Q: The target is a DUF6973 domain-containing protein from Pseudomonadota: MDFVIKGLLTNLTPSEKIFLISHPSHVTTIRDNANTASREAHRRFARNGLYNGVGDAFRHCYWSAMLARDIGVENATRFTTAHEAYDANPAQERAMDLHNNSVGVAIGEAHPNANDSVLALFCIDALNEEKLMTSLPETGEAY

The starting minibinder is: QRFFAGMSPAERRRFIRELQRELREEQGDPNAPLFIGGVLIDPNDPEDQEAFEEIAERNLDEIEEALQ

A model of the two together, with the target as the first chain:
């Protein structure tokens, strides 16, 4: 686990890489918040919901909330948008993730002094109030 | 899922060069400027290209130190 620079930087989008290199003082915060969000999503939700489901929506909301609290709204929005900007990201999945990220950013902005556990509960409230996108929109193709 | 210690100097140079290339491809315009650390980098200015590499090297040092 003492390895991680190559793994961290090589698994990121080009936009994420340039953001981290441009803001080196935020790197540990971004990493720690991502790990915290992932652990809490896995703890609370079934595995199949962690891909484009309720767990994934919570994870994006919670990560973005902690980022907005810790590095500010502008930086949180830029980095979470950069995270979604990879070539293989289907447009529907990107739209869902960007929406859930934006809900999380608003939560973190509104609660700058909340600890991690309190932010997680606000993201659960957002989930229960149907403010998060928890499934891909039907492409329906009622076309 | 391989974990590695920090980059050697040669690996860093390759990473930085490849990052510039990836950013140009992502933008779709090879003449579009890049930003690094608040500095605007003109892709057609050799001094700006050298500045990109210097800022990236310095900030990678800071990142590696922070991750220790």
């Amino acid at each position: 686990m003492d390895f991680v620079i190559k793994g961290l930087l090589t698994n990121l989008t080009p936009s994420e890489k340039i953001f981290l290199i441009s803001h080196p003082s935020h790197v540990t915060t971004i990493r720690d918040n991502a790990n915290t969000a992932s652990r809490e999503a896995h703890r609370r939700f079934a595995r199949n919901g962690l891909y484009n489901g309720v767990g994934d929506a919570f994870r994006h909301c919670y990560w973005s909330a902690m980022l907005a609290r810790d590095i500010g709204v502008e930086n949180a929005t830029r980095f979470t948008t950069a995270h979604e900007a990879y070539d293989a990201n289907p447009a529907q999945e990107r739209a869902m993730d960007l929406h859930n990220n934006s809900v999380g950013v608003a939560i973190g902005e509104a609660h700058p002094n909340a600890n991690d556990s309190v932010l997680a509960l606000f993201c659960i409230d957002a989930l229960n109030e149907e403010k998060l996108m928890t499934s891909l929109p039907e492409t329906g193709e009622a076309y | 899922q391989r974990f590695f210690a920090g980059m050697s100097p040669a690996e860093r140079r390759r990473f930085i060069r490849e990052l510039q290339r990836e950013l140009r491809e992502e933008q779709g315009d090879p003449n579009a400027p890049l930003f690094i650390g608040g500095v605007l980098i003109d892709p057609n200015d050799p001094e700006d290209q050298e500045a990109f590499e210097e800022i990236a090297e310095r900030n990678l040092d800071e990142i590696e130190e922070a991750l220790q």

A: All structures and effects on binding here are computed, not measured.

Q: Binder Leu60, in helix 2, rests against target Ile21. Is L60I affinity-enhancing, affinity-reducing or neutral?

A: Affinity-reducing, as predicted. Isoleucine still meets Ile21, but the binder sits differently. Branching nearer the backbone may suit this helix less well.

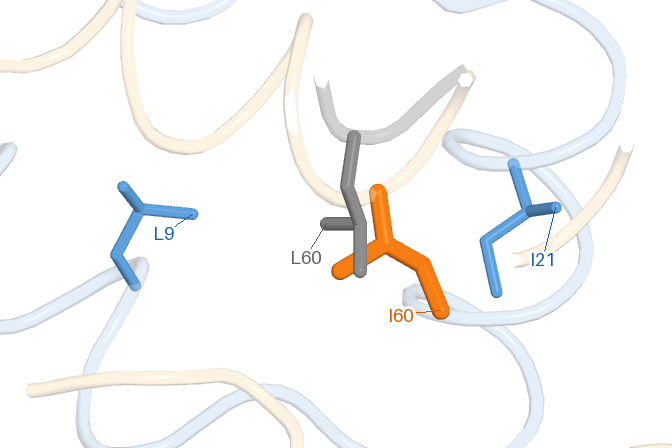
L60I beside target Leu9 and Ile21, with the old side chain gray, the new one orange and target residues blue. In every panel, a dashed line is a polar contact in that particular model; some don't hold up in repeat predictions, and the text doesn't count them.

Q: Binder Leu19, in helix 1, touches target Pro14 and Lys17. How does L19F affect the bound state?

A: It is predicted to be destabilised. The ring reaches target Leu9 and Lys17, the binder shifts, and its Phe15 loses both those partners. The larger side chain may crowd out its neighbour.

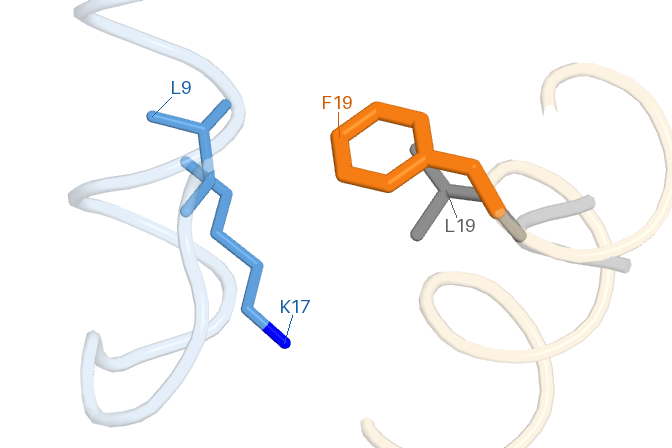
L19F near target Leu9 and Lys17, with the old binder overlaid on the new pose.

Q: Binder Met7 touches target Lys6, Glu26 hydrogen-bonds to target Ser15, and Leu60 meets target Ile21. Binder Asn59 bonds to Ile21's backbone and touches Pro24. With M7I, E26F, N59F and L60I together, is binding tightened or loosened?

A: Greatly loosened, by the look of the prediction, which cannot place the binder reliably. Removing hydrogen-bonding side chains may contribute, but no substitution can be singled out.

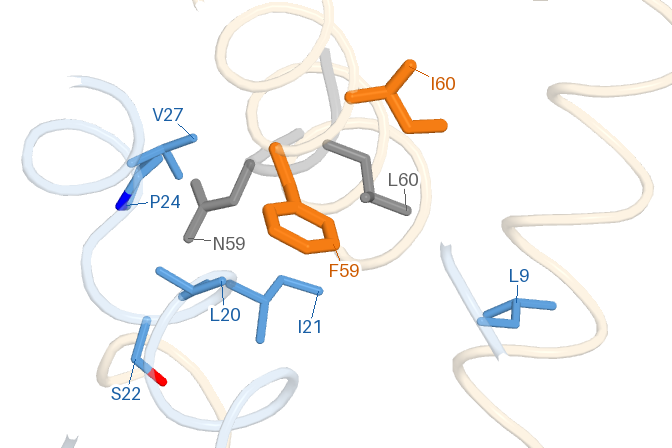
N59F and L60I near target Leu20, Ile21, Ser22 and Pro24.

Q: Binder Phe35, on the strand, only grazes target Ile18 and Ser22. Is F35E neutral for binding?

A: No, it is predicted to be beneficial, and the variant becomes the parent, the design that later steps build on. Glutamate grazes the same residues, so contacts don't explain the gain. A largely exposed position may simply prefer a polar group.

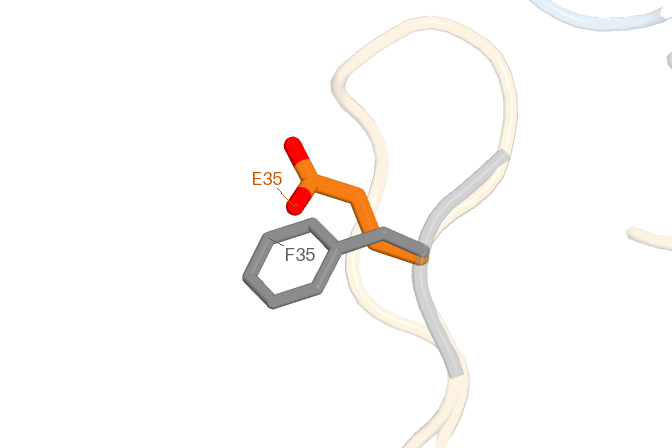
F35E, with no target residue close enough to draw.

Q: Binder Leu23, in helix 1, lies against target Pro14 and Ile18. Is L23E likely to reinforce the interaction?

A: No, it is predicted to undermine it. Glutamate keeps Ile18 and hydrogen-bonds to target Ser15, but binder Glu22 loses its salt bridge to target Lys17, and binder Gly37 its backbone bond to Ser22. Those losses may outweigh the new bond.

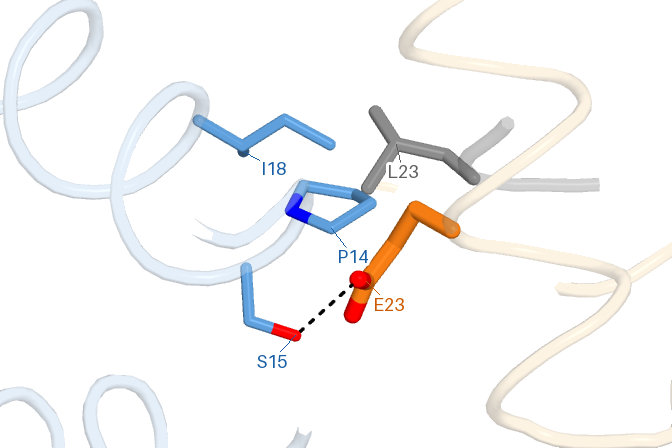
L23E beside target Pro14, Ser15 and Ile18.

Q: Binder Asp42, in a loop, has no lasting target contact. How does D42P compare with the parent?

A: It outperforms the parent in predicted affinity and replaces it. Proline makes no lasting contact either. It might stiffen the loop in a useful shape.

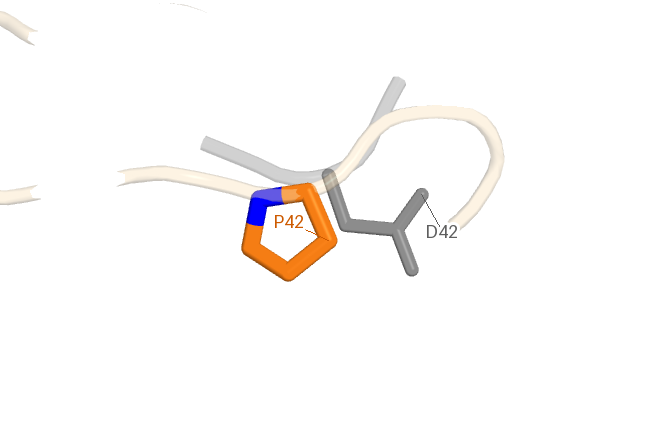
D42P, with no target residue close enough to draw.

Q: Binder Glu64, in helix 2, touched target Ile5 at the start but has no steady partner in this parent. How would you classify E64D?

A: Strongly affinity-reducing in the model. Aspartate finds no partner, the binder shifts, and its Glu22 loses target Pro14 and Lys17. Aspartate's poorer helix propensity is a possible cause.

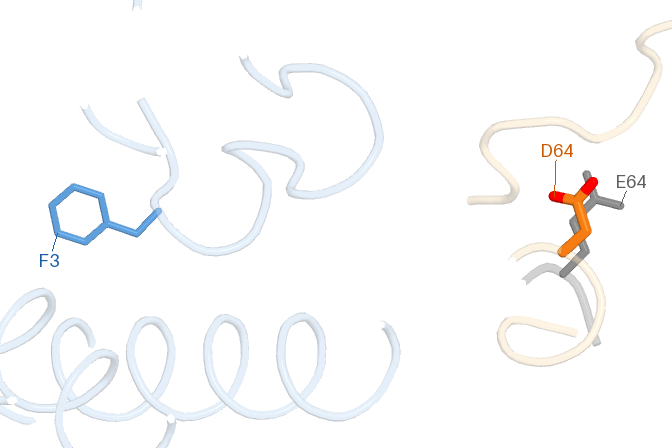
E64D near target Phe3.

Q: Binder Ala56, in helix 2, just brushes target Ile21. What does A56Y do to the bound state?

A: It is predicted to be greatly destabilised. Tyrosine presses against Ile21, but the binder docks differently, suggesting too little room for a ring.

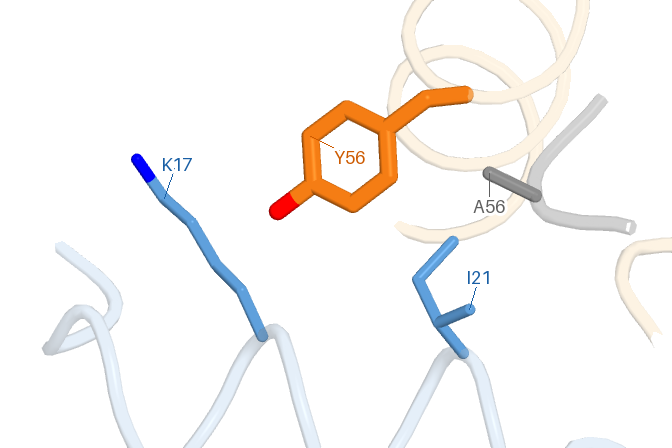
A56Y beside target Lys17 and Ile21.

Q: In this parent, binder Phe4 touches target Ile21 and Ala56 brushes it, Met7 has no steady partner, and Glu26 meets target Pro14 and Ser15. Do F4Y, M7E, E26S and A56S tighten or loosen binding?

A: They loosen it greatly, going by the prediction. Tyr4 only skims target Leu9, Glu7 and Ser26 lack partners, and Ser56 still brushes Ile21. The binder shifts, perhaps having lost anchors, though the individual effects are inseparable.

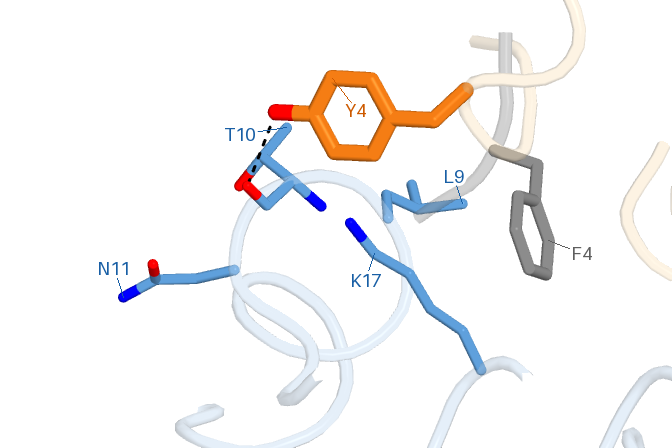
F4Y near target Leu9, Thr10, Asn11 and Lys17, with the old binder overlaid on the new pose.

Q: Binder Leu23 still rests on target Pro14 and Ile18. Is L23E neutral now that the parent carries D42P?

A: Yes, about neutral in the prediction, so the parent stays. Glutamate again bonds to target Ser15, and the Lys17 salt bridge again disappears. This time the binder shifts, its Glu26 pairing with target Arg94 and its Glu35 bonding to Ser22 through the backbone, which may compensate.

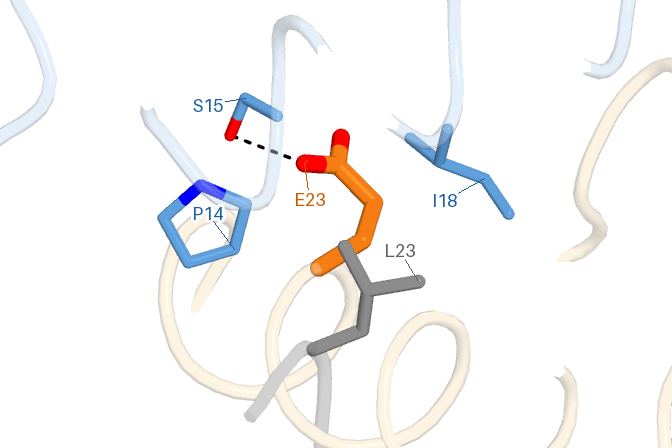
L23E with target Pro14, Ser15 and Ile18.

Q: Binder Ala56 lightly touches target Ile21. Is A56N likely to reinforce the interaction?

A: No, it is predicted to undermine it severely, leaving no reliable docking. Alanine probably suits this spot by being small, nonpolar and helix-friendly.

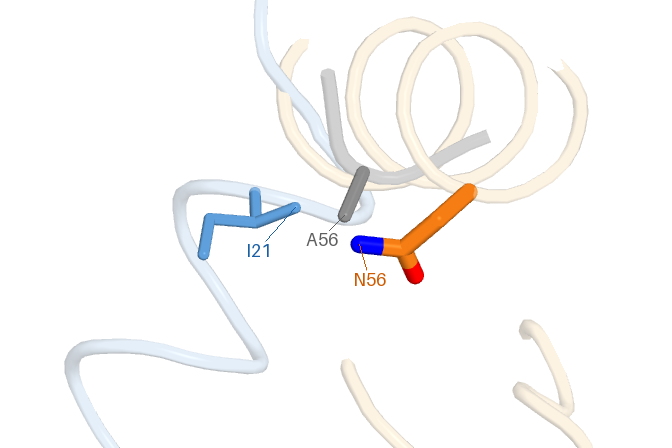
A56N near target Ile21, with the variant overlaid on the earlier design's pose.

Q: Binder Ala66, late in helix 2, grazes target Thr28. How does A66H compare with the parent?

A: It falls far short in predicted affinity. Histidine meets target Ser25, and binder Leu67 gains Thr28. These contacts don't explain the drop.

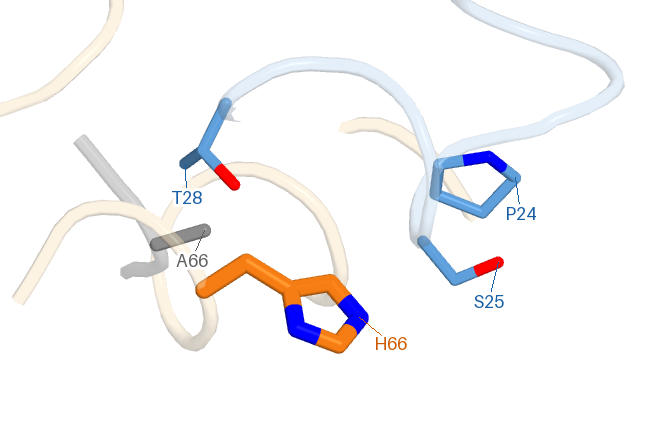
A66H beside target Pro24, Ser25 and Thr28.

Q: Binder Gly6, in the opening loop, has no steady target contact. How would you classify G6W?

A: Strongly affinity-reducing, as modelled. Tryptophan gains no steady contact. The loop may need a backbone shape that glycine adopts more easily.

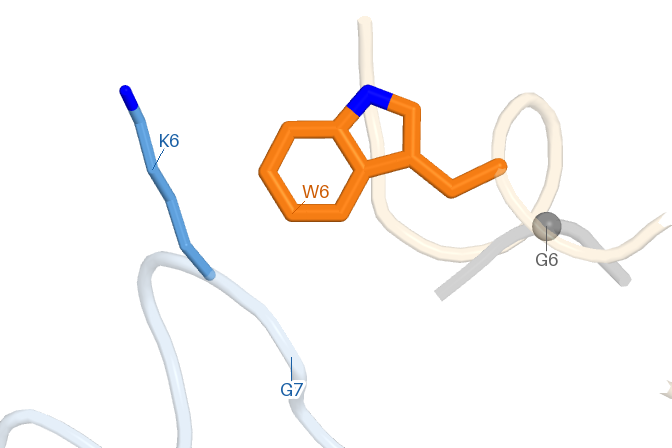
G6W near target Lys6 and Gly7, with the old binder overlaid on the new pose.

Q: Binder Asn59, in helix 2, touches target Ile21 and Pro24 and hydrogen-bonds to Ile21's backbone. How does N59M affect the bound state?

A: It is destabilised in the prediction. Methionine touches both residues but cannot make that bond, and the binder sits differently. The amide probably helps position the helix.

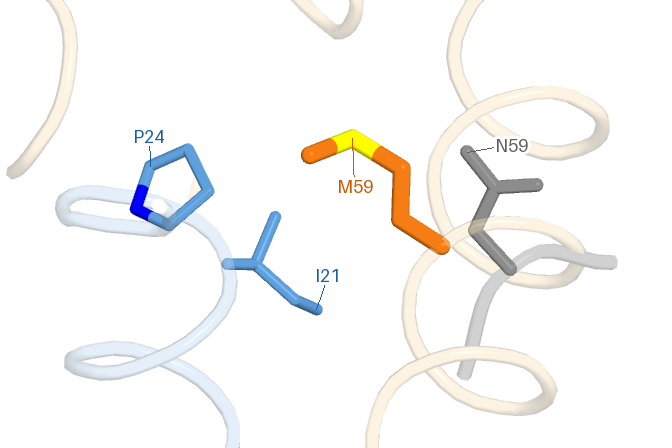
N59M beside target Ile21 and Pro24, with the old binder overlaid on the new pose.

Q: Binder Glu62, in helix 2, leans on target Pro24. Does E62L tighten or loosen binding?

A: The prediction has it greatly loosened. Leucine keeps Pro24, yet the binder shifts. This position may prefer a long side chain whose charged tip can reach water.

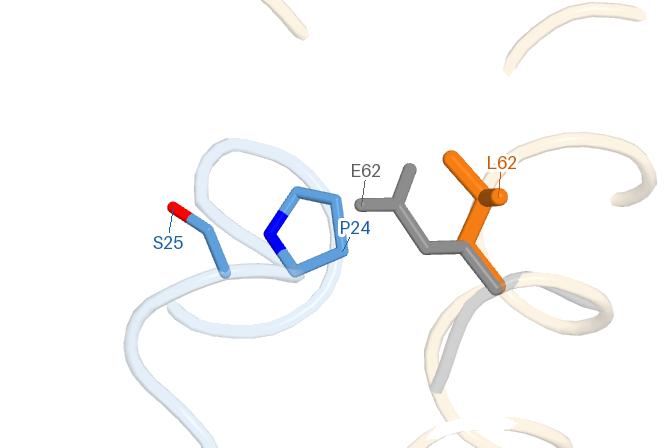
E62L beside target Pro24 and Ser25.

Q: Binder Arg2 grazes target Leu8, Phe4 touches target Ile21, Arg14 has no steady partner, and Leu67 meets target Val27 and Arg31. Are R2H, F4L, R14K and L67H neutral together?

A: No, they are predicted to be highly detrimental. The binder docks differently, with Leu4 skimming target Asp32, Asn35 and Arg39 and the other new residues lacking steady contacts. Lost hydrophobic anchoring is plausible, but no substitution is isolated.

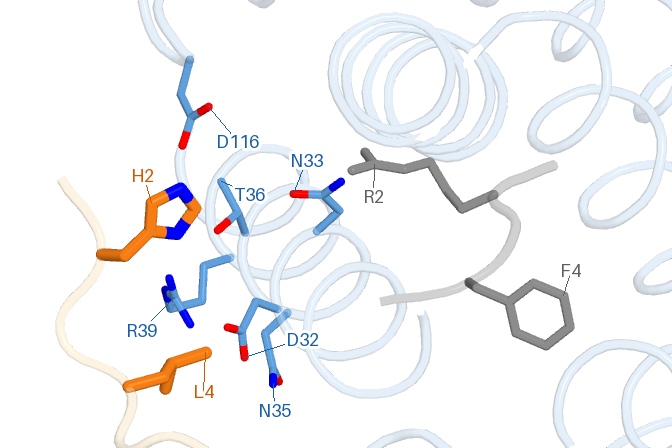
F4L and R2H near target Asp32, Asn35 and Arg39, with the old binder overlaid on the new pose.

Q: Binder Leu23 touches target Pro14 and Ile18, Asp61 has no steady partner, Glu62 meets target Pro24, and Ala66 grazes target Thr28. Are L23E, D61L, E62R and A66I likely to reinforce the interaction?

A: Yes, they are predicted to reinforce it, and all are kept. Glu23 touches Pro14 and Ile18 and bonds to target Ser15, including its backbone. Arg62 keeps Pro24, Ile66 skims Pro24 and Thr28, and Leu61 has no steady contact. The binder shifts, losing the Lys17 salt bridge while its Glu35 gains one with target Arg78 and a backbone bond to Ser22. This polar network may help, but credit belongs to the set, since L23E alone brought no gain.

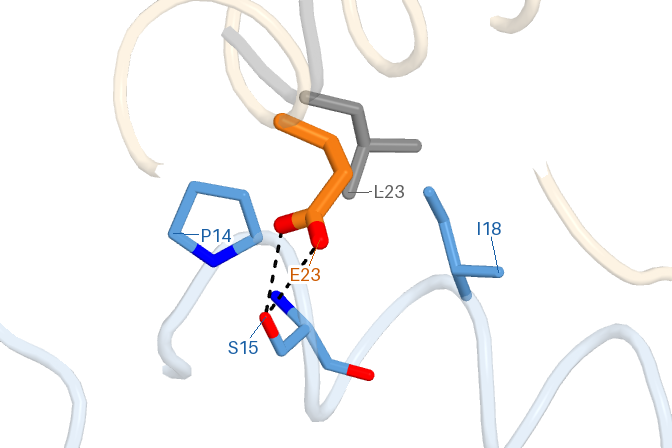
L23E against target Pro14, Ser15 and Ile18.

Q: Which design is best overall?

A: That one, with L23E, F35E, D42P, D61L, E62R and A66I. Its interface is confidently modelled, and its predicted binding is far better than at the start: QRFFAGMSPAERRRFIRELQREEREEQGDPNAPLEIGGVLIPPNDPEDQEAFEEIAERNLLRIEEILQ

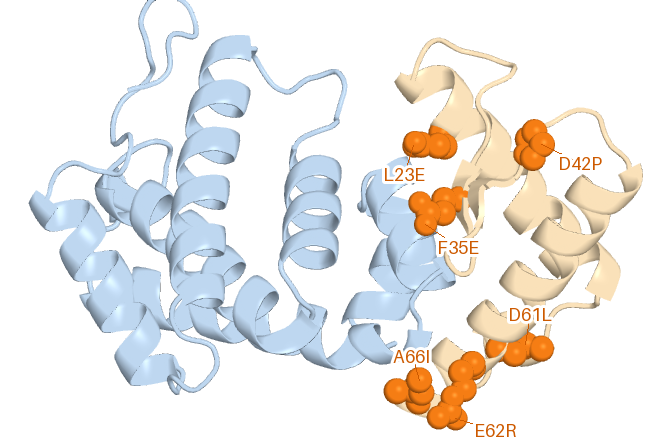
The final complex, with the target pale blue, the binder pale orange and side chains differing from the start as orange spheres.

Q: What does this target want from a binder?

A: The predictions favor hydrophobic cover for target Ile5, Leu8, Leu9, Ile21, Pro24 and Val27, shared among binder Phe3, Phe4, Leu60, Ile63 and Leu67. They also favor binder Leu19 against target Pro14, Lys17 and Ile18.

Polar groups suit particular spots: binder Asn59 at target Ile21's backbone, Glu35 near target Arg78 and, alongside its companion substitutions, Glu23 at target Ser15. Elsewhere in the binder, the predictions favor Gly6, Pro42, Ala56, Glu64 and a long charged residue at 62.

In the binder, they disfavor rings at 6, 19 and 56, asparagine at 56, methionine at 59, isoleucine at 60, leucine at 62, aspartate at 64 and histidine at 66. Keeping or adding a contact often fails to help when the substitution also moves the binder.